# Reading a nanobody's interface with a transcriptional repressor

The starting design is a nanobody that lies across a helix and a neighbouring strand and loop of a transcriptional repressor from Acholeplasmataceae. Every structure and verdict on binding here comes from prediction, and none from experiment.

Target sequence: MSARNTNQKQIVYEALLEHKDHPTSLEIYQGLKKRGEKIGKTTVYRILNNLVQEEKICRINTFNNVSHYDYVLDGHIHFICEKCNKIIDLENTKYLQDALKEMHINHNNLLIYGICADCKGDKEESLF

Starting nanobody: EVQLVESGGGLVQAGGSLRLSCVASGIIVSRNAMAWYRQPPGNERDWVATIASERIKYADSVKGRFTVSRDNAKNTLYLQMNSLEPEDTATYYCWDNFNDIWGQGTLVTVSS

The predicted pose of the binder on its target:
């Protein structure tokens, strides 16, 4: 792997970490462009895919076919709202971690789907 | 070459405090997601805490008692451990997510 490719991978990784939320590929690229980085959009997307494959970051796909990203650590899981596509960090409790270990489930991206509090206004449309 | 060196472990009575350090070389700690893990004697390695940019997360068992911080000028990650319990007895490791590099660990023993 060339030294140039290694440097770009670190730059894209750092750009992800600077976000307080769950940025899209485009938002990461736009942040890098705003900083004056000379890195192409296609290269950013490729690096993000590589980082996901290497399990250094995780990809969170929302219901509007947009990929979001976050770092891959044991400390949290992601809730995705089925109505507004909001992504919320939830605590990855010891109980859940132990249960997954007992089942021999290897994971780096736990997802929960549902309806967030802001979107839960009227239960008459709920399906059980 | 990336190296992480933990220090600050030792023997402490229950209720006491210790501060662990992880001095890094070959990386800049503020640019990577960094974490503390611990391995109790005879048990698997457990996650303790993570710091990534401005985001800090803690395991339930240590929340409110442990604090992660870093000193960018010294390229050092810290774990302040307060109100220690015998169950906190473990070898503590720091970890660099980007490079998948671990330190050699520092032993913490909490006596009852």
């Amino acid at each position: 792997m060339s030294a140039r490719n290694t440097n770009q991978k670190q730059i894209v990784y750092e750009a992800l970490l600077e976000h307080k939320d769950h940025p899209t590929s485009l938002e990461i690229y736009q942040g890098l462009k705003k900083r004056g980085e000379k890195i192409g959009k296609t290269t950013v997307y490729r690096i993000l895919n590589n980082l996901v494959q290497e399990e250094k970051i995780c990809r969170i796909n929302t219901f509007n076919n947009v990929s979001h990203y976050d770092y891959v650590l044991d400390g949290h899981i992601h809730f995705i709202c089925e109505k507004c596509n909001k992504i919320i960090d939830l605590e990855n409790t010891k109980y859940l971690q132990d249960a997954l270990k007992e089942m021999h489930i290897n994971h780096n991206n736990l997802l929960i789907y549902g309806i967030c509090a802001d979107c839960k206004g009227d239960k008459e449309e709920s399906l059980f | 070459e990336v190296q992480l060196v933990e220090s600050g472990g030792g023997l402490v009575q229950a209720g006491g405090s210790l501060r662990l350090s992880c001095v890094a070389s070959g990386i800049i700690v503020s640019r990577n997601a960094m974490a503390w893990y611990r391995q109790p004697p005879g048990n698997e390695r457990d996650w303790v805490a993570t710091i990534a940019s401005e985001r800090i997360k803690y395991a339930d068992s240590v929340k409110g008692r442990f604090t992660v911080s870093r000193d960018n000028a010294k390229n050092t990650l810290y774990l302040q451990m307060n109100s220690l319990e015998p169950e906190d007895t473990a070898t503590y490791y720091c970890w660099d997510n980007f490079n998948d590099i671990w330190g050699q660990g520092t032993l913490v023993t909490v006596s009852s």

Residues are numbered sequentially along each chain, without an antibody numbering scheme. The binder's CDR1 and CDR3 meet the target helix carrying Gln10, Tyr13, Glu14 and Leu17. CDR2 rests on the target's Tyr71 and Leu73, while the framework reaches its Asp74, Glu91 and Lys101. Each mutant is made from, and compared with, the best design so far.

## Positions in CDR3 and CDR2

Mutant 1 is p.Phe98Glu. The binder's Phe98 lies against the target's Lys9, Gln10 and Tyr13, with a backbone hydrogen bond to Lys56. Can an acid replace a ring beside these lysines?

Result: The edit is predicted to be very harmful. No reliable pose emerges, probably because a carboxylate cannot supply the ring's broad nonpolar surface.

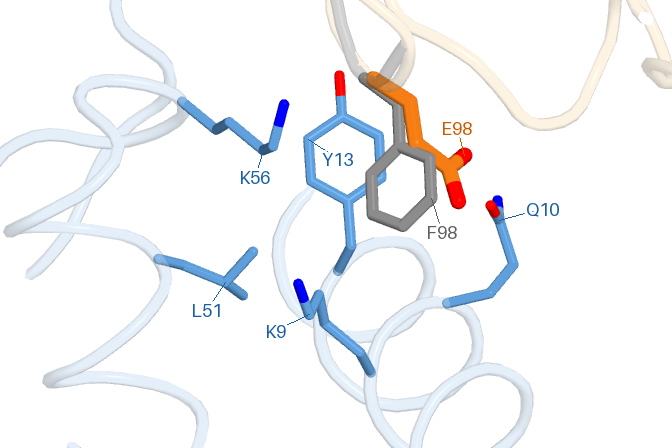
p.Phe98Glu laid onto the earlier design's pose near the target's Lys9, Gln10 and Tyr13, with the old side chain gray, the new one orange and target residues blue. In every panel, a dashed line is a polar contact in that particular model; a bond that most other predictions lack is treated as absent in the text.

Mutant 2, p.Thr50Gln, lengthens a CDR2 side chain that touches the target's Leu73. What does extra reach do?

Result: It is predicted to strengthen binding, and this becomes the best design so far. Gln50 keeps the Leu73 contact and hydrogen-bonds to the backbone of the target's Asp74, which a longer polar side chain plausibly reaches more easily. Other contacts rearrange too, with the binder's Arg55 trading its salt bridge to the target's Asp70 for hydrogen bonds to the target backbone.

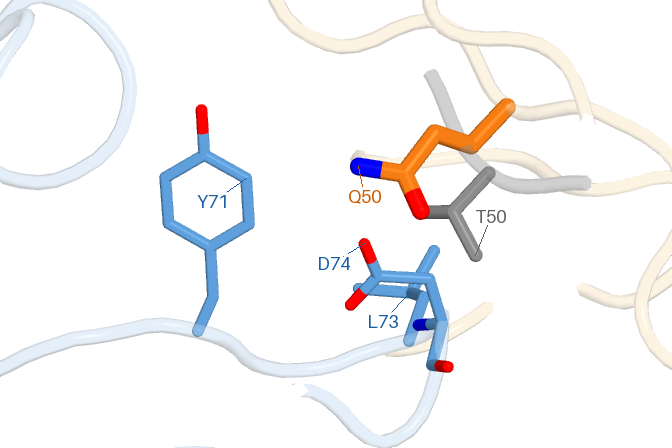
p.Thr50Gln beside the target's Tyr71, Leu73 and Asp74.

## Along the target's helix

The binder's Arg31 touches the target's Gln10 and forms a salt bridge with Glu14. Can a ring stand in for it in mutant 3, p.Arg31Tyr?

Result: Predicted binding weakens sharply. Tyr31 still touches Glu14, but offers it no opposite charge and leaves Gln10, which may explain the loss.

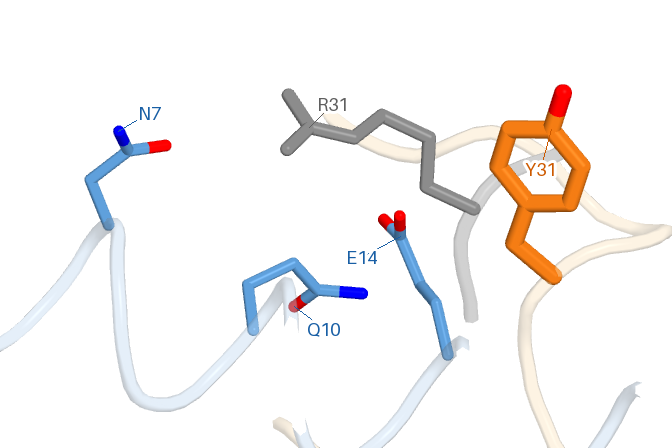
p.Arg31Tyr near the target's Asn7, Gln10 and Glu14.

Next door, the binder's Asn32 hydrogen-bonds to the target's Gln10 and rests on Tyr13. What happens when mutant 4, p.Asn32Ser, shortens it?

Result: The edit is predicted to be harmless, with no real gain. Ser32 only grazes the target's Leu17, and the pose shifts, bringing the binder's Tyr37 against the target's Asp74. Asparagine's contacts appear replaceable.

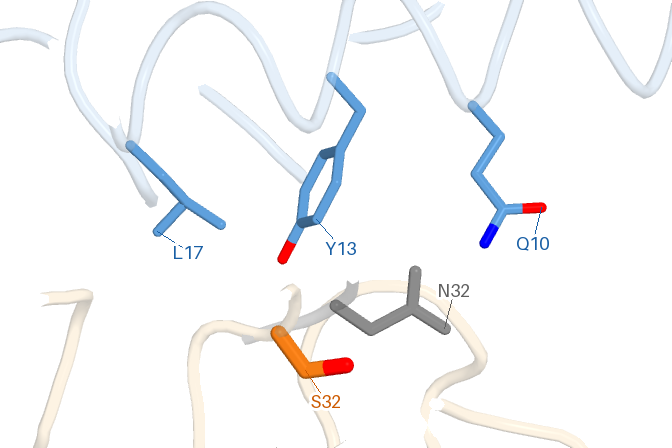
p.Asn32Ser with the target's Gln10, Tyr13 and Leu17.

Mutant 5, p.Arg31Met, returns to the arginine that meets the target's Gln10 and Glu14. Is a long, flexible, uncharged side chain enough?

Result: A large loss of binding is predicted. Met31 touches only Glu14, and the binder's Asn32 and Ala33 lose helix contacts despite new salt bridges elsewhere. As with tyrosine, the missing positive charge is a likely cause.

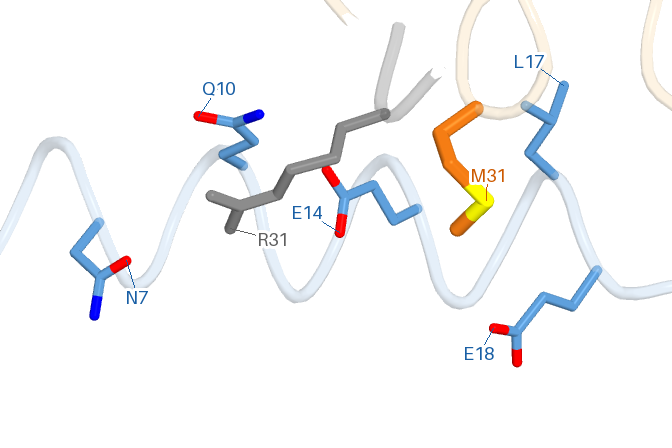
p.Arg31Met near the target's Gln10, Glu14 and Leu17.

Mutant 6 is p.Phe98Trp. How does a larger ring fare where phenylalanine covers the target's Lys9, Gln10 and Tyr13?

Result: Predicted binding is essentially unchanged, so phenylalanine stays. Trp98 keeps those contacts and adds the target's Leu51, suggesting that either ring suits the patch. The pose shifts and the binder's Arg31 loses its salt bridge, so that bond alone cannot account for arginine's value.

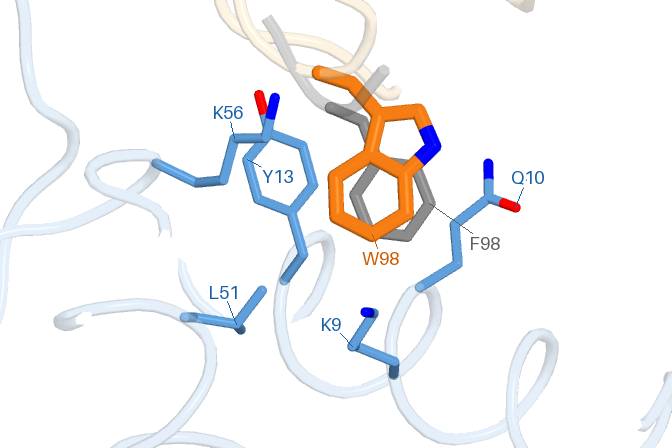
p.Phe98Trp among the target's Lys9, Gln10, Tyr13 and Leu51.

Mutant 7 combines p.Arg31Thr and p.Ala35Gln. The binder's Arg31 engages the target's Gln10 and Glu14, while its Ala35 just brushes Leu73. What do neutral polar replacements bring?

Result: Together they are predicted to be very harmful, and the complex has no dependable pose. Losing arginine fits the earlier mutants, but the glutamine's share cannot be separated.

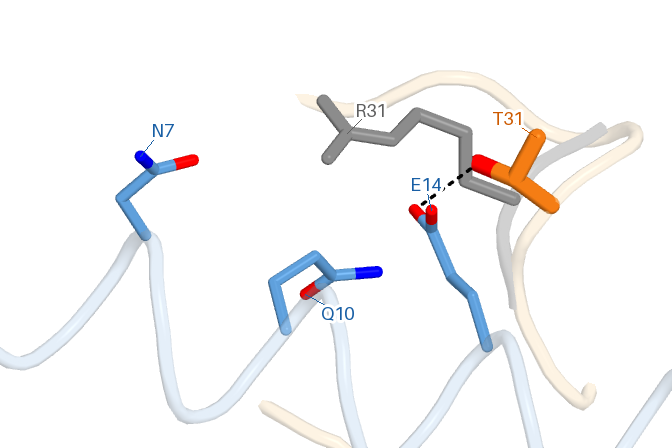
p.Arg31Thr near the target's Asn7, Gln10 and Glu14.

Mutant 8 pairs p.Ala33Val with p.Asn99Asp. The binder's Ala33 touches the target's Leu17 and Leu73 and makes a backbone hydrogen bond to Tyr13, while its Asn99 scarcely meets Lys56. How do added bulk and an acid fare?

Result: The pair is predicted to weaken binding greatly. Val33 keeps the hydrogen bond and touches the target's Tyr13, Leu17 and Tyr71, while Asp99 finds no lasting partner. The pose shifts and the binder's Arg31 loses its salt bridge. Valine may crowd the site, though either edit could be responsible.

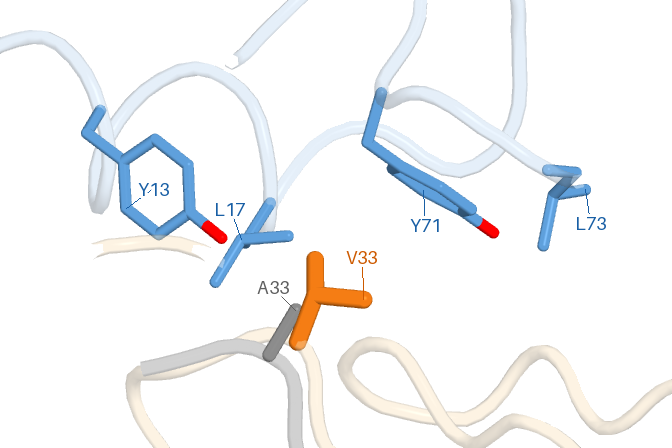
p.Ala33Val among the target's Tyr13, Leu17, Tyr71 and Leu73.

## Where CDR1 and CDR2 meet

Mutant 9 carries p.Asn32Met and p.Ser53Glu. The binder's Asn32 meets the target's Gln10 and Tyr13, and its Ser53 lightly touches Leu17 and Glu18. What follows from lengthening both?

Result: The combination is predicted to be harmful. Met32 lies on Gln10 and Tyr13 without the hydrogen bond, and Glu53 presses against Leu17 and Glu18. Repulsion between the glutamates is possible, but neither edit is tested alone.

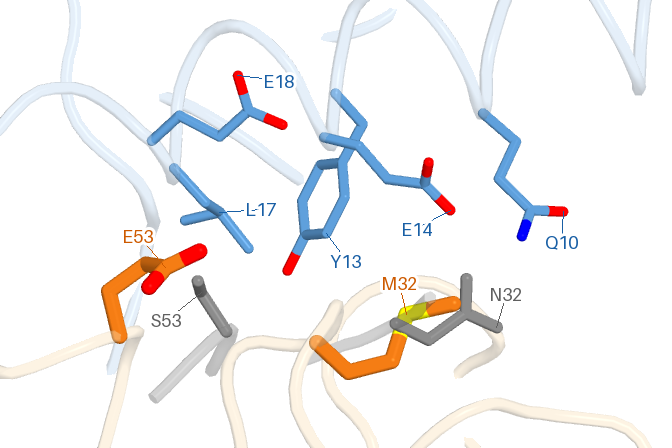
p.Asn32Met and p.Ser53Glu along the target's Gln10, Tyr13, Leu17 and Glu18.

The binder's Ala52 sits on the target's Tyr71. What does a large ring do there in mutant 10, p.Ala52Trp?

Result: Weaker binding is predicted. Trp52 keeps Tyr71 and adds the target's Leu17, so the contacts do not explain the decline.

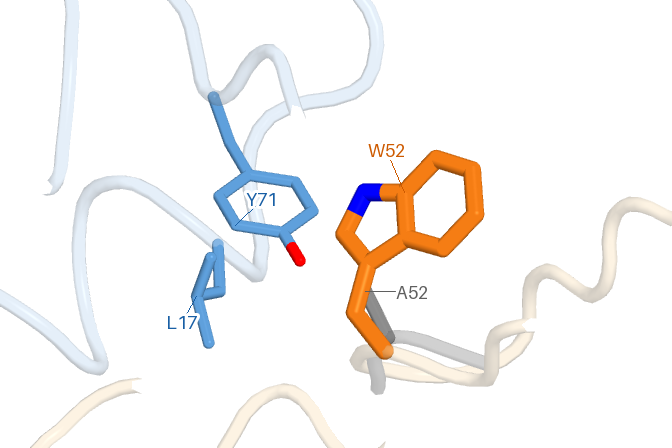
p.Ala52Trp beside the target's Leu17 and Tyr71.

Mutant 11 is p.Ser53Asp. How does a short acid fare where serine skims the target's Leu17 and Glu18?

Result: This edit is predicted to be harmless and is not kept. Asp53 touches Glu18, so negative charge here seems tolerable and is not enough to explain mutant 9. The binder's Gln50 also loses its hydrogen bond, which cautions against crediting that bond alone for mutant 2.

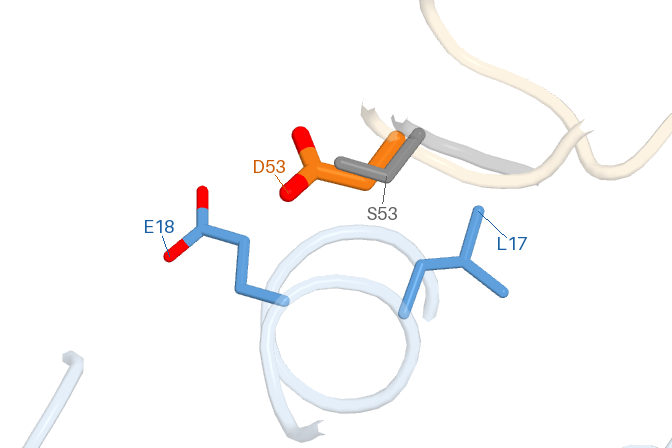
p.Ser53Asp beside the target's Leu17 and Glu18.

The binder's Met34 hardly reaches the target's Leu73. Does it matter when mutant 12, p.Met34Pro, replaces it?

Result: The change is predicted to weaken binding. Pro34 has no stable target contact, and the neighbouring Ala33 loses its backbone hydrogen bond to the target's Tyr13. Proline's constrained backbone may distort CDR1.

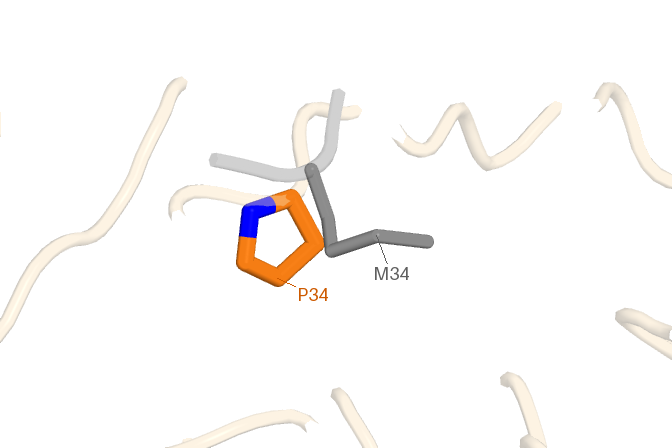
p.Met34Pro, with no target residue close enough to be drawn.

## CDR3 beside the target's Tyr13

Mutant 13, p.Phe98Val, revisits the ring covering the target's Lys9, Gln10 and Tyr13. Will a smaller nonpolar side chain serve?

Result: Binding is predicted to weaken severely. Val98 retains only Tyr13, and the backbone hydrogen bond to the target's Lys56 disappears. Taken with glutamate and tryptophan, this suggests that the site needs a large aromatic surface.

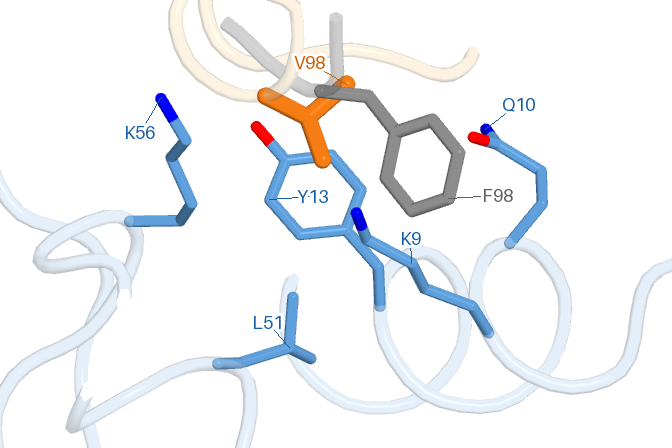
p.Phe98Val near the target's Lys9, Gln10, Tyr13 and Lys56.

The binder's Asn97 hydrogen-bonds to the target's Tyr13 and touches Leu73. What about a second CDR3 ring in mutant 14, p.Asn97Phe?

Result: It is predicted to be highly harmful. Phe97 lies against the target's Lys56, Val72 and Leu73 and makes a backbone hydrogen bond to Lys56. However, the Tyr13 bond is gone and CDR1 loses helix contacts, so a compact polar residue probably fits better.

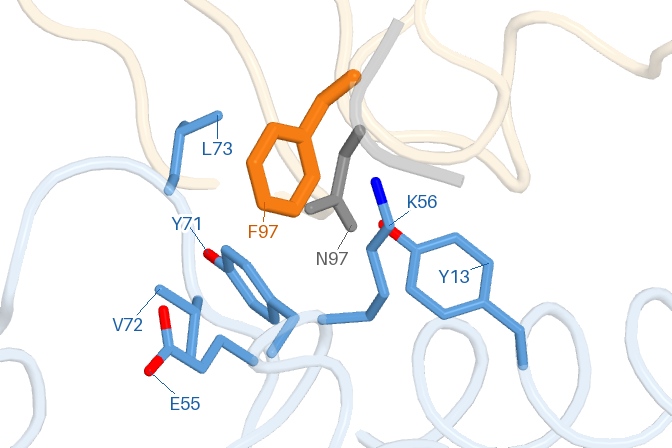
p.Asn97Phe among the target's Tyr13, Lys56, Val72 and Leu73.

## From the helix to the target's Leu73 loop

Mutant 15 joins p.Asn32Arg and p.Lys57Leu. The binder's Asn32 contacts the target's Gln10 and Tyr13, while its Lys57 forms a salt bridge with Asp74. What happens when CDR1 gains a positive charge and CDR2 loses one?

Result: The pair is predicted to be helpful, and both edits enter the best design so far. Arg32 rests on Tyr13 and takes over the salt bridge to the target's Glu14 from the binder's Arg31. Leu57 lies against the target's His76, and the binder's Tyr37 hydrogen-bonds to Asp74. Charge pairing and nonpolar contact could each contribute, but their effects are not separated.

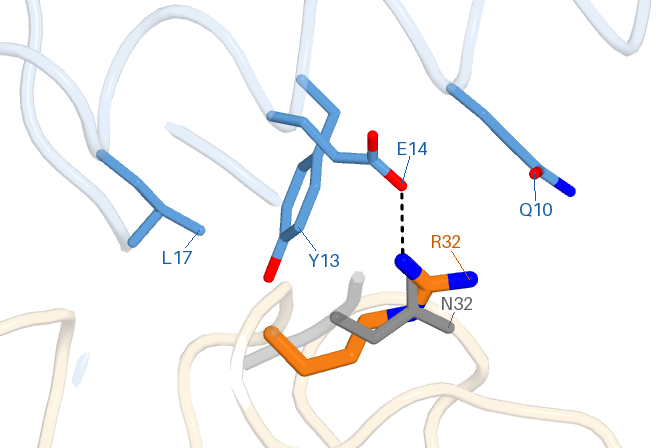
p.Asn32Arg with the target's Gln10, Tyr13 and Glu14.

Mutant 16 makes p.Gln50Tyr and p.Ala59Thr. The binder's Gln50 now touches the target's Leu73 and Gly75, hydrogen-bonding to the Gly75 backbone and to His76. Its Ala59 has no regular partner. How do larger, hydroxyl-bearing residues compare?

Result: Much weaker binding is predicted. Tyr50 keeps only Leu73, while Thr59 hydrogen-bonds to the target's Glu91. A rigid ring may follow the loop less well than glutamine, although threonine could share the blame.

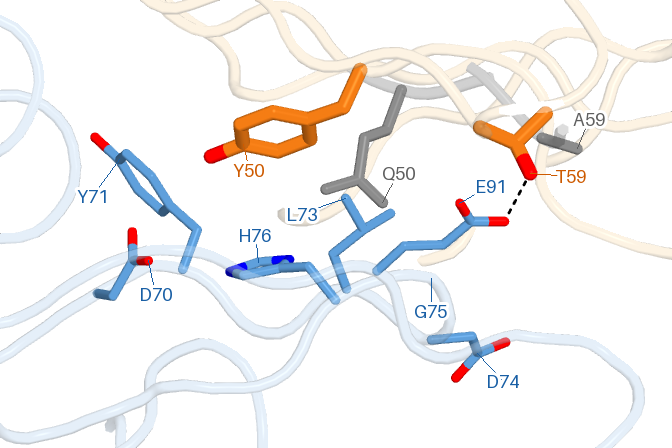
p.Gln50Tyr and p.Ala59Thr with the target's Leu73, Gly75, His76 and Glu91.

The binder's Ala33 now nestles against the target's Tyr71 and Leu73, its backbone bonded to Tyr13. What does an added hydroxyl do in mutant 17, p.Ala33Ser?

Result: This small edit is predicted to be very harmful. Ser33 loses that packing and the hydrogen bond, only grazing the target's Tyr13 and Leu17. Together with the valine mutant, this suggests a snug, nonpolar site.

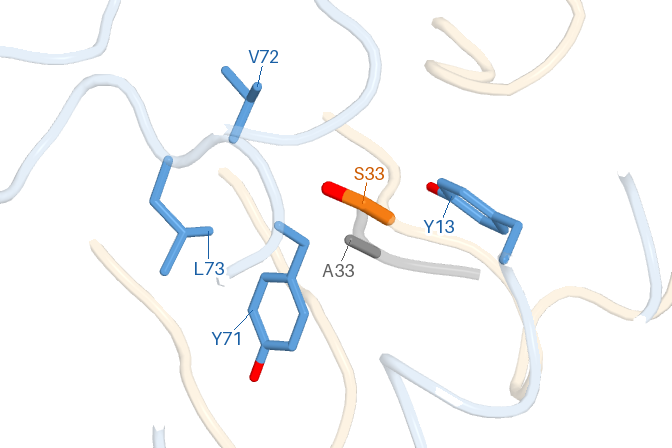
p.Ala33Ser near the target's Tyr13, Tyr71 and Leu73.

The binder's Trp95 leans on the target's Leu73. Can leucine do the same job in mutant 18, p.Trp95Leu?

Result: The edit is predicted to weaken binding. Leu95 makes only slight contact with Leu73, and the binder's Ala33 loses its hydrogen bond to the target's Tyr13. The larger ring probably fills this space better.

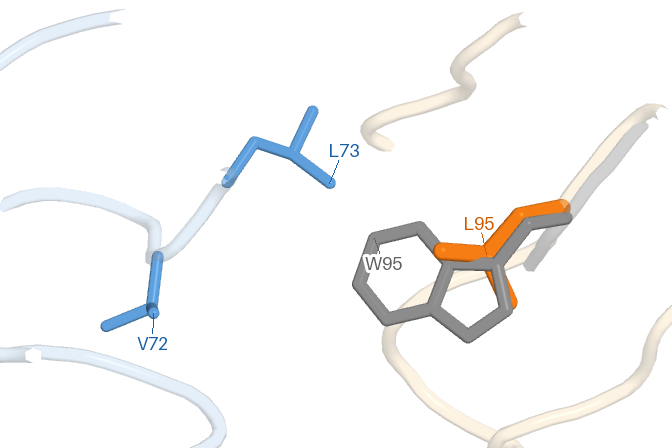
p.Trp95Leu beside the target's Val72 and Leu73.

## The whole interface

The best design overall is mutant 15, carrying p.Thr50Gln, p.Asn32Arg and p.Lys57Leu. It is predicted to bind far better than the starting nanobody, with a confidently modelled interface.

Final nanobody: EVQLVESGGGLVQAGGSLRLSCVASGIIVSRRAMAWYRQPPGNERDWVAQIASERILYADSVKGRFTVSRDNAKNTLYLQMNSLEPEDTATYYCWDNFNDIWGQGTLVTVSS

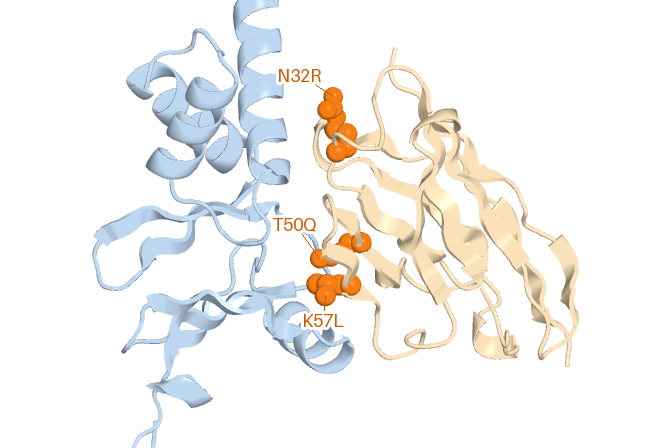
The final complex, with the target pale blue, the binder pale orange and side chains that differ from the start shown as orange spheres.

Along the target's helix, the predictions favor a large aromatic at binder position 98 and a compact hydrogen-bonding residue at 97, both meeting the target's Tyr13. They favor arginine at binder position 31, near the target's Glu14. Position 32 is more permissive, and arginine there improves predicted binding in company with leucine at 57.

Around the target's Tyr71 and Leu73, the predictions favor alanine at binder positions 33 and 52, tryptophan at 95, and glutamine at 50 reaching along the loop.

They argue against an acidic or small residue at binder position 98, removing Arg31, a hydroxyl at 33, proline at 34, large rings at 52 or 97, and shrinking Trp95. Valine at 33 and tyrosine at 50 are also suspect, though each appears only with a second edit. Extra contact is no guarantee here, and the predictions favor side chains that let the binder hold the helix and the loop together.